Minibinder variants against an ArsR family transcriptional regulator

The target is an ArsR family transcriptional regulator from Alphaproteobacteria.

Target sequence: MILSVLSALAEPTRLRAMHMLRDGEEHCVCELMQAIGATQSRMSRHMQVLKQAGLVVDRRDAQWVRYRRNSDVPSEVRAVLDAVLAVNFDEERKVA

Starting binder sequence: NMKSLSEMLSEMVDIMDEMAEKAKTLKAANAYFLRLDAMLAELEKRYGAGHSDVKKIDSAISKVMKAVQKGEDGMKYVEAAKAEFQ

The predicted pose of the binder on its target:
């Protein structure tokens, strides 16, 4: 479980998506695409990796998919995820 | 050294071929996907996501990844991509 979680998070697009989802609210894939700058197909593939790692859930809403973070993760996984998302990775890009 | 469009497309097909052959789950395929995604993003930047070859390779990646996710054989999608780009 923990290695699959860490592997899923070790990518800038997926980290940004999880950052957007940290408020616990549903977000349309279109919002993720606009904020991150990825095409729908690229975004969908990344979100599937996060879903397979158990970090997000999806819901079909007409022709769009909506995502939110999975509230049912084990508490140890939630603690790791929250710690990772507390780091501002956008500033890491600026420094580098 | 900037690789040409046809060189990048051919290399992406080679990566998909290896992924379909060796990766039997999406977890195992993650490293191949990261390489393909980075190359696709570069193609989109250079040629636009609407470029016909960019759309075709993007579609091929999606089909191979779906097959890997389902535990199915992705080789027919790789063979189609080879016919198109190699």
């Amino acid at each position: 479980m923990i290695l699959s979680v860490l592997s899923a998070l070790a990518e800038p697009t997926r980290l940004r998506a999880m950052h957007m989802l940290r408020d616990g609210e549903e977000h349309c894939v279109c919002e993720l695409m606009q904020a991150i700058g990825a095409t729908q197909s690229r975004m969908s593939r990344h979100m599937q990796v996060l879903k397979q790692a158990g970090l997000v859930v999806d819901r079909r809403d007409a022709q769009w998919v909506r995502y939110r973070r999975n509230s049912d993760v084990p508490s140890e996984v939630r603690a790791v995820l929250d710690a990772v998302l507390a780091v501002n990775f956008d500033e890491e890009r600026k420094v580098a | 050294n900037m690789k040409s469009l046809s060189e990048m497309l051919s290399e992406m097909v080679d990566i998909m071929d290896e992924m379909a052959e060796k990766a039997k789950t999406l977890k195992a395929a993650n490293a191949y996907f990261l390489r393909l995604d980075a190359m696709l993003a570069e193609l989109e930047k250079r040629y636009g996501a609407g470029h016909s070859d960019v759309k075709k390779i993007d579609s091929a990646i999606s089909k191979v990844m779906k097959a890997v996710q389902k535990g199915e054989d992705g080789m027919k999608y790789v063979e189609a991509a080879k016919a198109e780009f190699q």

All structures and changes in binding described here are computational predictions, not measurements.

The first variant carries the binder edits Met16→Leu and Lys27→Val, and it ranks far higher than the start. In helix 2, Lys27 has no stable partner, whereas Val27 rests against target Leu3, Ser4 and Ser7. Binder Asn30 also gains a hydrogen bond to the target's Ser7 backbone. Position 16, in helix 1, makes no lasting contact either way, so the compact, nonpolar valine is the likelier cause, though neither edit is tested alone. This variant becomes the current lead.

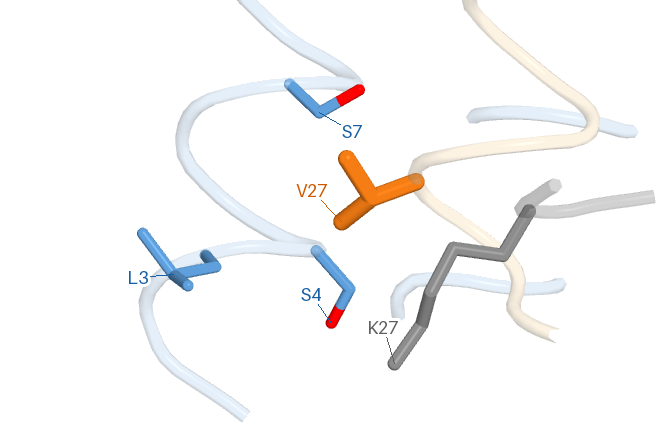
Lys27→Val beside target Leu3, Ser4 and Ser7, with the old side chain gray, the new one orange and target residues blue. In every panel, a dashed line is a polar contact in that particular model; the text follows the consensus of the predictions, so the two can differ.

Adding Leu34→Tyr and Ala49→Gly is predicted to strengthen binding. Tyr34, in helix 2, lies against target Glu11 as the leucine does, and loop residue 49 gives up a faint contact with target Thr39. Binder Asn30 loses its hydrogen bonds to target Arg14 and the Ser7 backbone, so the contacts do not explain the gain. Both edits join the current lead.

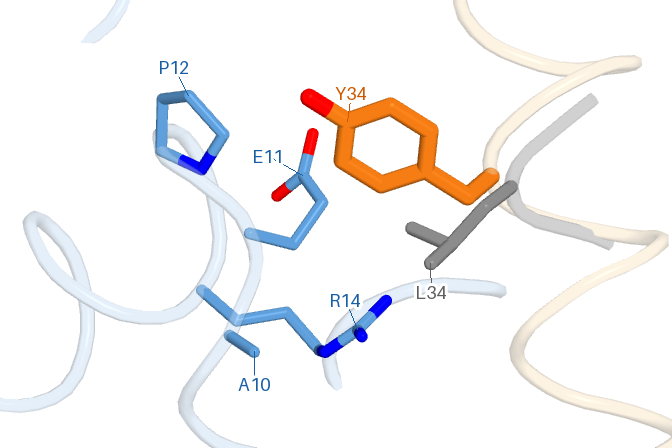
Leu34→Tyr with target Ala10, Glu11, Pro12 and Arg14.

With Val27→Leu and Phe33→Tyr, the binder ranks far worse than the current lead and cannot be placed reliably on the target. In the lead, Val27 meets target Leu3 and Ser7, while Phe33, also in helix 2, covers target Arg45, His46 and Val49. A longer side chain or an added hydroxyl may crowd these sites. Neither edit is kept.

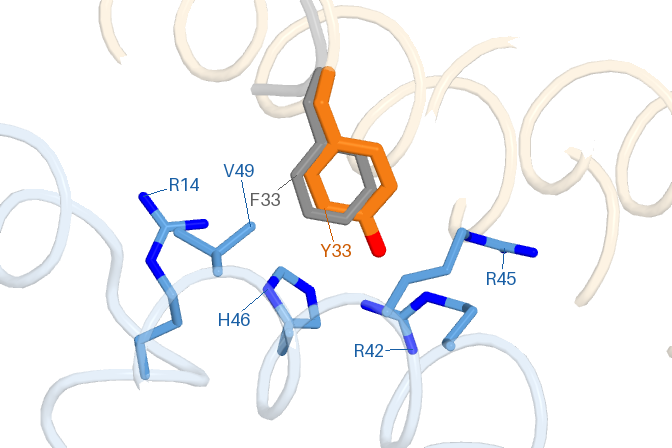
Phe33→Tyr, overlaid on the lead's pose, with target Arg14, Arg42, Arg45, His46 and Val49.

Glu44→Asn with Ile61→Glu is predicted to destabilize the complex greatly, leaving no dependable binding position. Glu44, in helix 2, only grazes target Thr39 and Arg42, but Ile61, in helix 3, presses against target Arg45. Losing that nonpolar support for the arginine's long side chain may be the greater cost. The current lead stands.

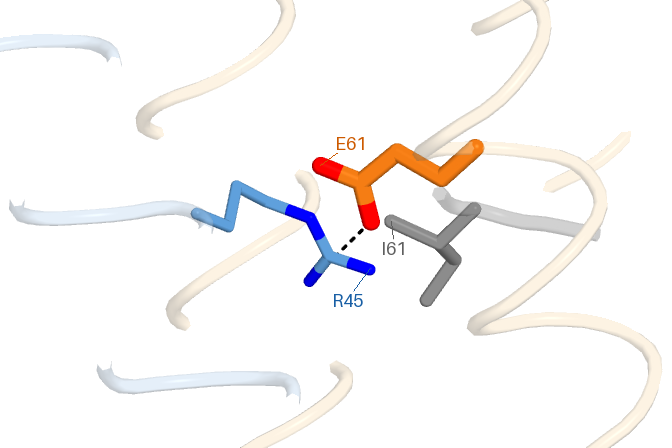
Ile61→Glu next to target Arg45.

A variant combining Ala41→Leu and Gln69→Lys ranks far lower and is dropped. Leu41, in helix 2, makes fuller contact with target Arg42 than alanine does, while Lys69, in helix 3, loses the glutamine's contact with target Gln52. The binder shifts: its Glu44 reaches target Ala38, Thr39 and Arg42, but its Leu26 leaves target Gln52 and its Val27 leaves target Leu3 and Ser7. The new contacts apparently cannot replace the old ones.

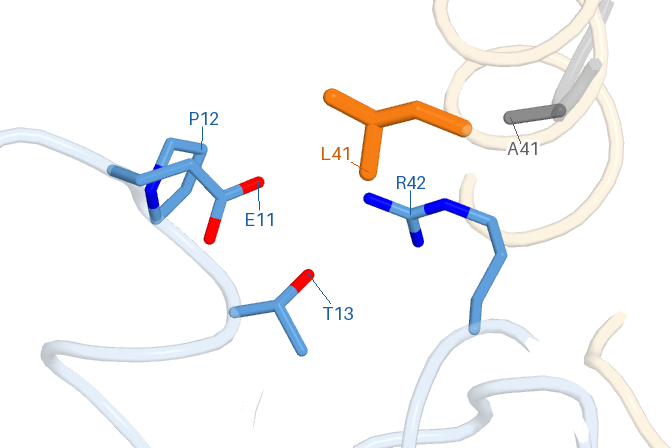
Ala41→Leu with target Glu11, Pro12, Thr13 and Arg42.

Together, Tyr34→Lys and Ile61→Glu are expected to reduce affinity. Lys34 stays against target Glu11 and adds a hydrogen bond to the target's Ala10 backbone. Glu61 stays against target Arg45 and adds a salt bridge to it. These contacts do not account for the decline, although they may fail to repay the cost of drawing charged groups out of water. The lead is unchanged.

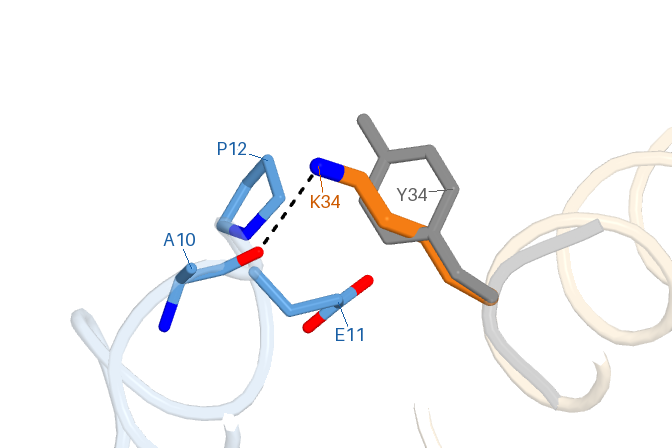
Tyr34→Lys with target Ala10, Glu11 and Pro12.

Pairing Asp37→Leu with Ile61→Leu is predicted to weaken binding sharply, and the binder's placement becomes uncertain. In the current lead, Asp37 of helix 2 forms a salt bridge with target Arg42 and a hydrogen bond with target His46, despite the like charge of target Glu11 nearby. A leucine side chain can make neither bond, and the edit at 61 also changes the shape offered to target Arg45. Both edits are set aside.

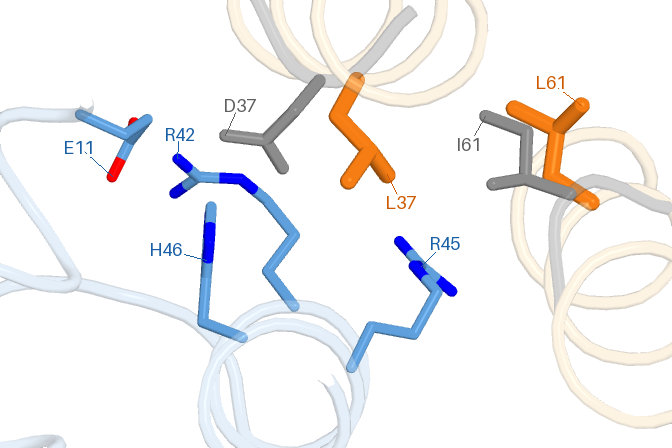
Asp37→Leu and Ile61→Leu, overlaid on the lead's pose, with target Glu11, Arg42, Arg45 and His46.

The variant with Phe33→Ala and Ser62→Asp ranks far worse and yields no trustworthy model of the complex. Alanine removes the ring that spans target Arg45, His46 and Val49, and aspartate replaces a helix 3 serine that hydrogen-bonds to the same arginine. An acid might suit that partner, but it seems not to make up for the missing ring. The lead keeps Phe33 and Ser62.

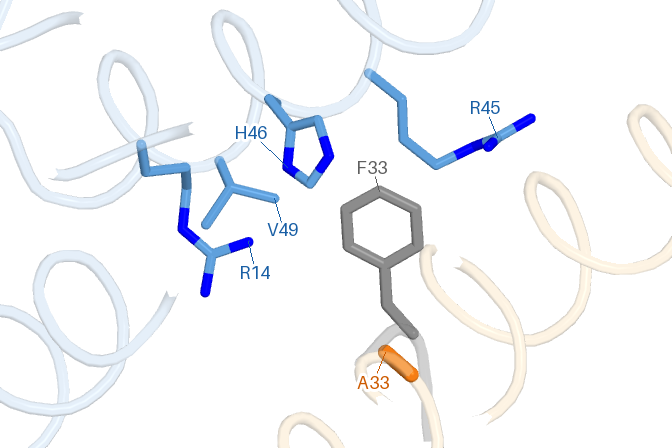
Phe33→Ala with target Arg14, Arg45, His46 and Val49.

Tyr34→Lys alongside Met65→Gly ranks lower than the current lead. Lys34 again touches target Glu11 and bonds to the target's Ala10 backbone. In helix 3, Gly65 loses the methionine's contact with target Arg45. Binder Phe33 also comes away from target Arg45 and His46, while binder Leu26 picks up target Ser4. Met65 may therefore help support the packing around it. Neither edit carries forward.

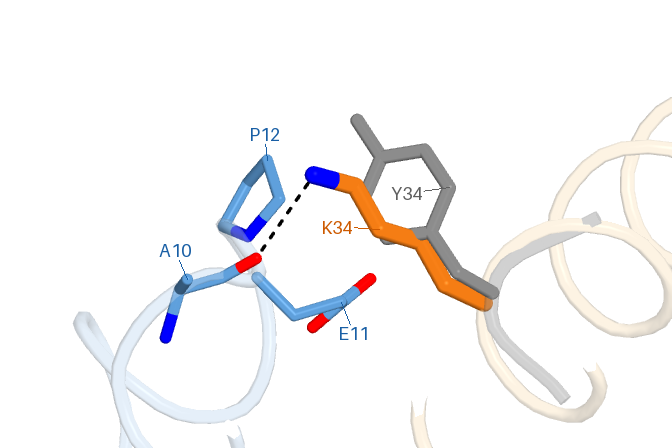
Tyr34→Lys beside target Ala10, Glu11 and Pro12.

Introducing Asp37→His and Asp58→Tyr is expected to reduce affinity greatly, and no clear binding mode emerges. In the lead, Asp58 of helix 3 hydrogen-bonds to target Ser41 and holds target Arg45 through a salt bridge and a backbone hydrogen bond. Replacing it along with Asp37 removes acidic partners for both target Arg42 and Arg45 and adds two bulky rings, a plausible reason for the loss. Both aspartates stay.

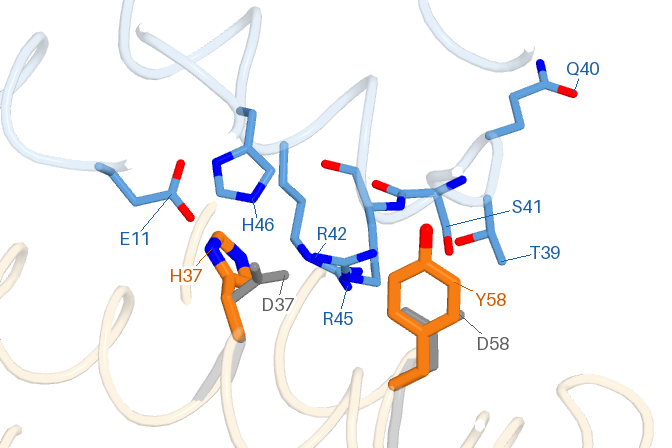
Asp37→His and Asp58→Tyr, overlaid on the lead's pose, with target Glu11, Thr39, Gln40, Ser41, Arg42, Arg45 and His46.

Val27→Ile plus Ile61→Leu ranks far lower, with no reliable placement on the target. The original side chains rest on target Leu3 and Ser7 and on target Arg45, respectively. Both edits preserve nonpolar character, which suggests that size or branching matters at one or both positions. The current lead remains.

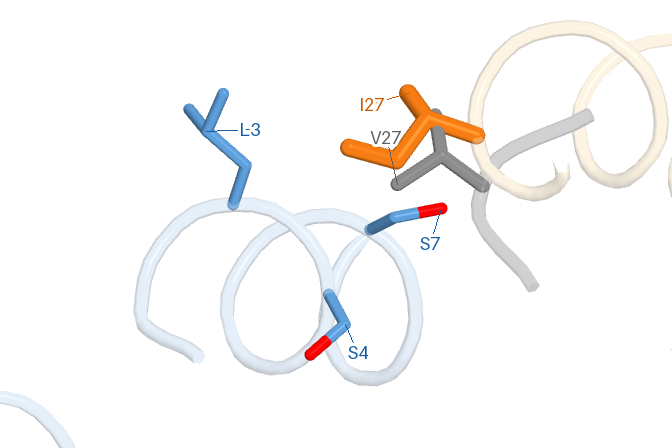
Val27→Ile with target Leu3, Ser4 and Ser7.

The edits Phe33→Tyr and Glu44→Pro are predicted to destabilize the complex severely, leaving its geometry unresolved. Tyrosine again adds a polar group to the ring that meets target Arg45, His46 and Val49. Proline replaces a residue only lightly touching target Thr39 and Arg42, but it could distort helix 2. Both Tyr33 variants fare poorly, though each has a second possible cause. This pair is discarded.

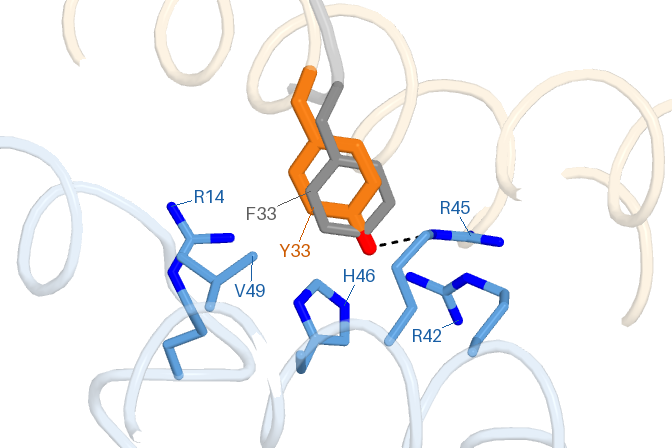
Phe33→Tyr with target Arg14, Arg42, Arg45, His46 and Val49.

When Tyr34→Lys comes with Ile61→Arg, the variant ranks far worse and is not kept. Its position is too uncertain to assign contacts. The other Lys34 variants still dock beside target Glu11, so suspicion falls on Arg61, which puts a positive charge where isoleucine meets the positive target Arg45.

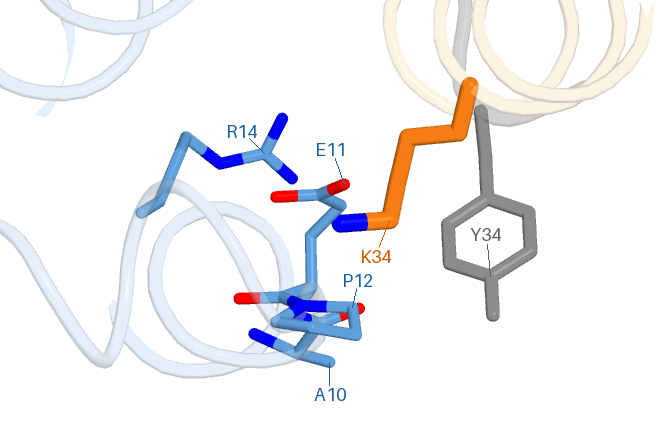
Tyr34→Lys, overlaid on the lead's pose, with target Ala10, Glu11, Pro12 and Arg14.

Leu26→Asn with Val27→Ile leaves predicted binding about the same. Asn26, in helix 2, retains only a trace of the leucine's contact with target Gln52, while Ile27 keeps target Leu3 and Ser7 and adds Ser4. The effects may be small or may cancel. Since Ile27 is tolerated here, Leu61 looks the likelier problem in their earlier pairing. The current lead does not change.

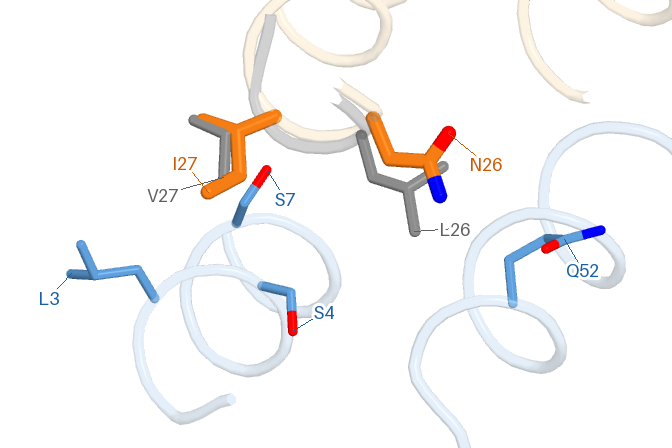
Val27→Ile and Leu26→Asn with target Leu3, Ser4, Ser7 and Gln52.

Combining Tyr34→Asp and Leu40→Asp, both in helix 2, is expected to enhance affinity. Asp34 keeps the contact with target Glu11 and gains a salt bridge to target Arg14. Asp40 trades the leucine's packing against target Arg42 for a salt bridge to target Arg45, and binder Leu26 gains contact with target Ser4. A better charge match to this arginine-rich surface is the probable reason, though the share of each edit is unknown. This variant becomes the current lead.

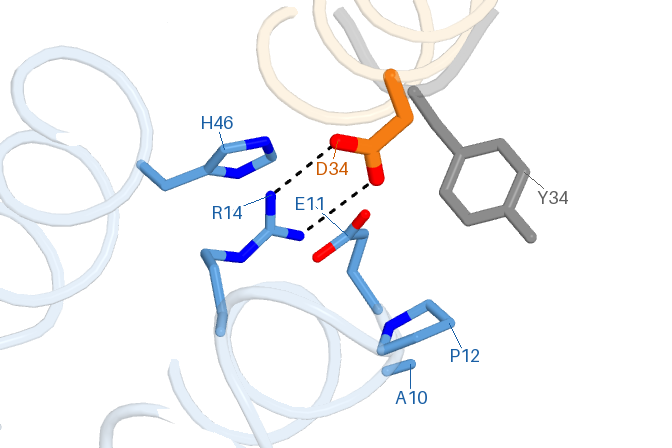
Tyr34→Asp with target Ala10, Glu11, Pro12, Arg14 and His46.

Against that lead, Asp58→Leu with Ile61→Gln is predicted to weaken binding greatly, and the binder finds no well-defined position. Leucine cannot reproduce the aspartate's side-chain bonds to target Ser41 and Arg45, and glutamine brings a polar group to the nonpolar contact with that arginine. Either could be responsible, and neither is kept.

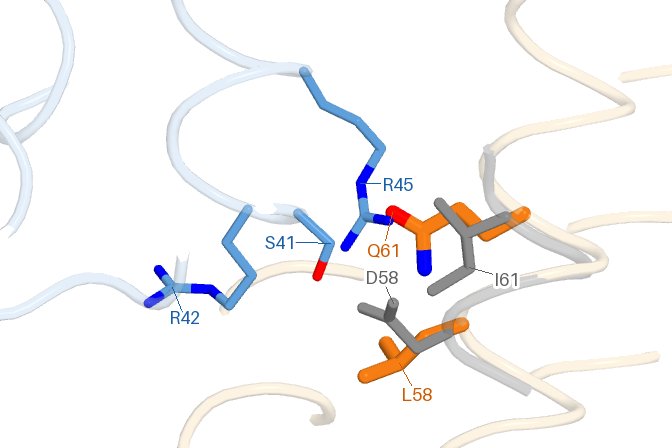
Asp58→Leu and Ile61→Gln, overlaid on the lead's pose, with target Ser41, Arg42 and Arg45.

The best design overall differs from the start by Met16→Leu, Lys27→Val, Leu34→Asp, Leu40→Asp and Ala49→Gly. It ranks far higher than the start, and its interface is predicted with confidence.

Final binder sequence: NMKSLSEMLSEMVDILDEMAEKAKTLVAANAYFDRLDAMDAELEKRYGGGHSDVKKIDSAISKVMKAVQKGEDGMKYVEAAKAEFQ

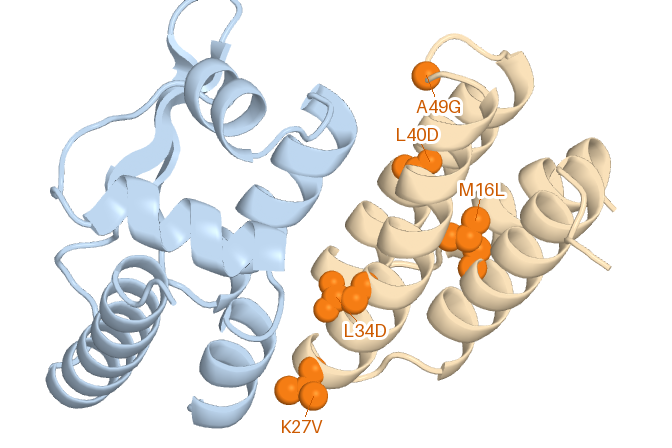
The whole final complex, with the target pale blue, the binder pale orange and side chains that differ from the start as orange spheres.

The predictions favor a binder whose helices 2 and 3 meet the target's arginines with acids: Asp34 for target Arg14, Asp37 for target Arg42 and nearby His46, and Asp40 and Asp58 for target Arg45. They also favor nonpolar packing around that last arginine from binder Phe33, Ile61 and Met65, with a hydrogen bond from Ser62. Binder position 27 appears to suit valine, or perhaps isoleucine, against target Leu3 and Ser7. Binder Asn30 hydrogen-bonds to that serine, and binder Leu26 and Gln69 rest on target Gln52.

Because the edits come in pairs, cautions about single residues are inferences. The predictions disfavor replacing binder Asp37 or Asp58, removing the Phe33 ring or adding a hydroxyl to it, and cutting Met65 back to glycine. Lysine at 34 or 69, bulk at 41 and proline in helix 2 appear only in lower-ranked variants. So does every replacement tried for Ile61, even glutamate, which suggests that this target rewards added negative charge only where the central nonpolar packing is preserved.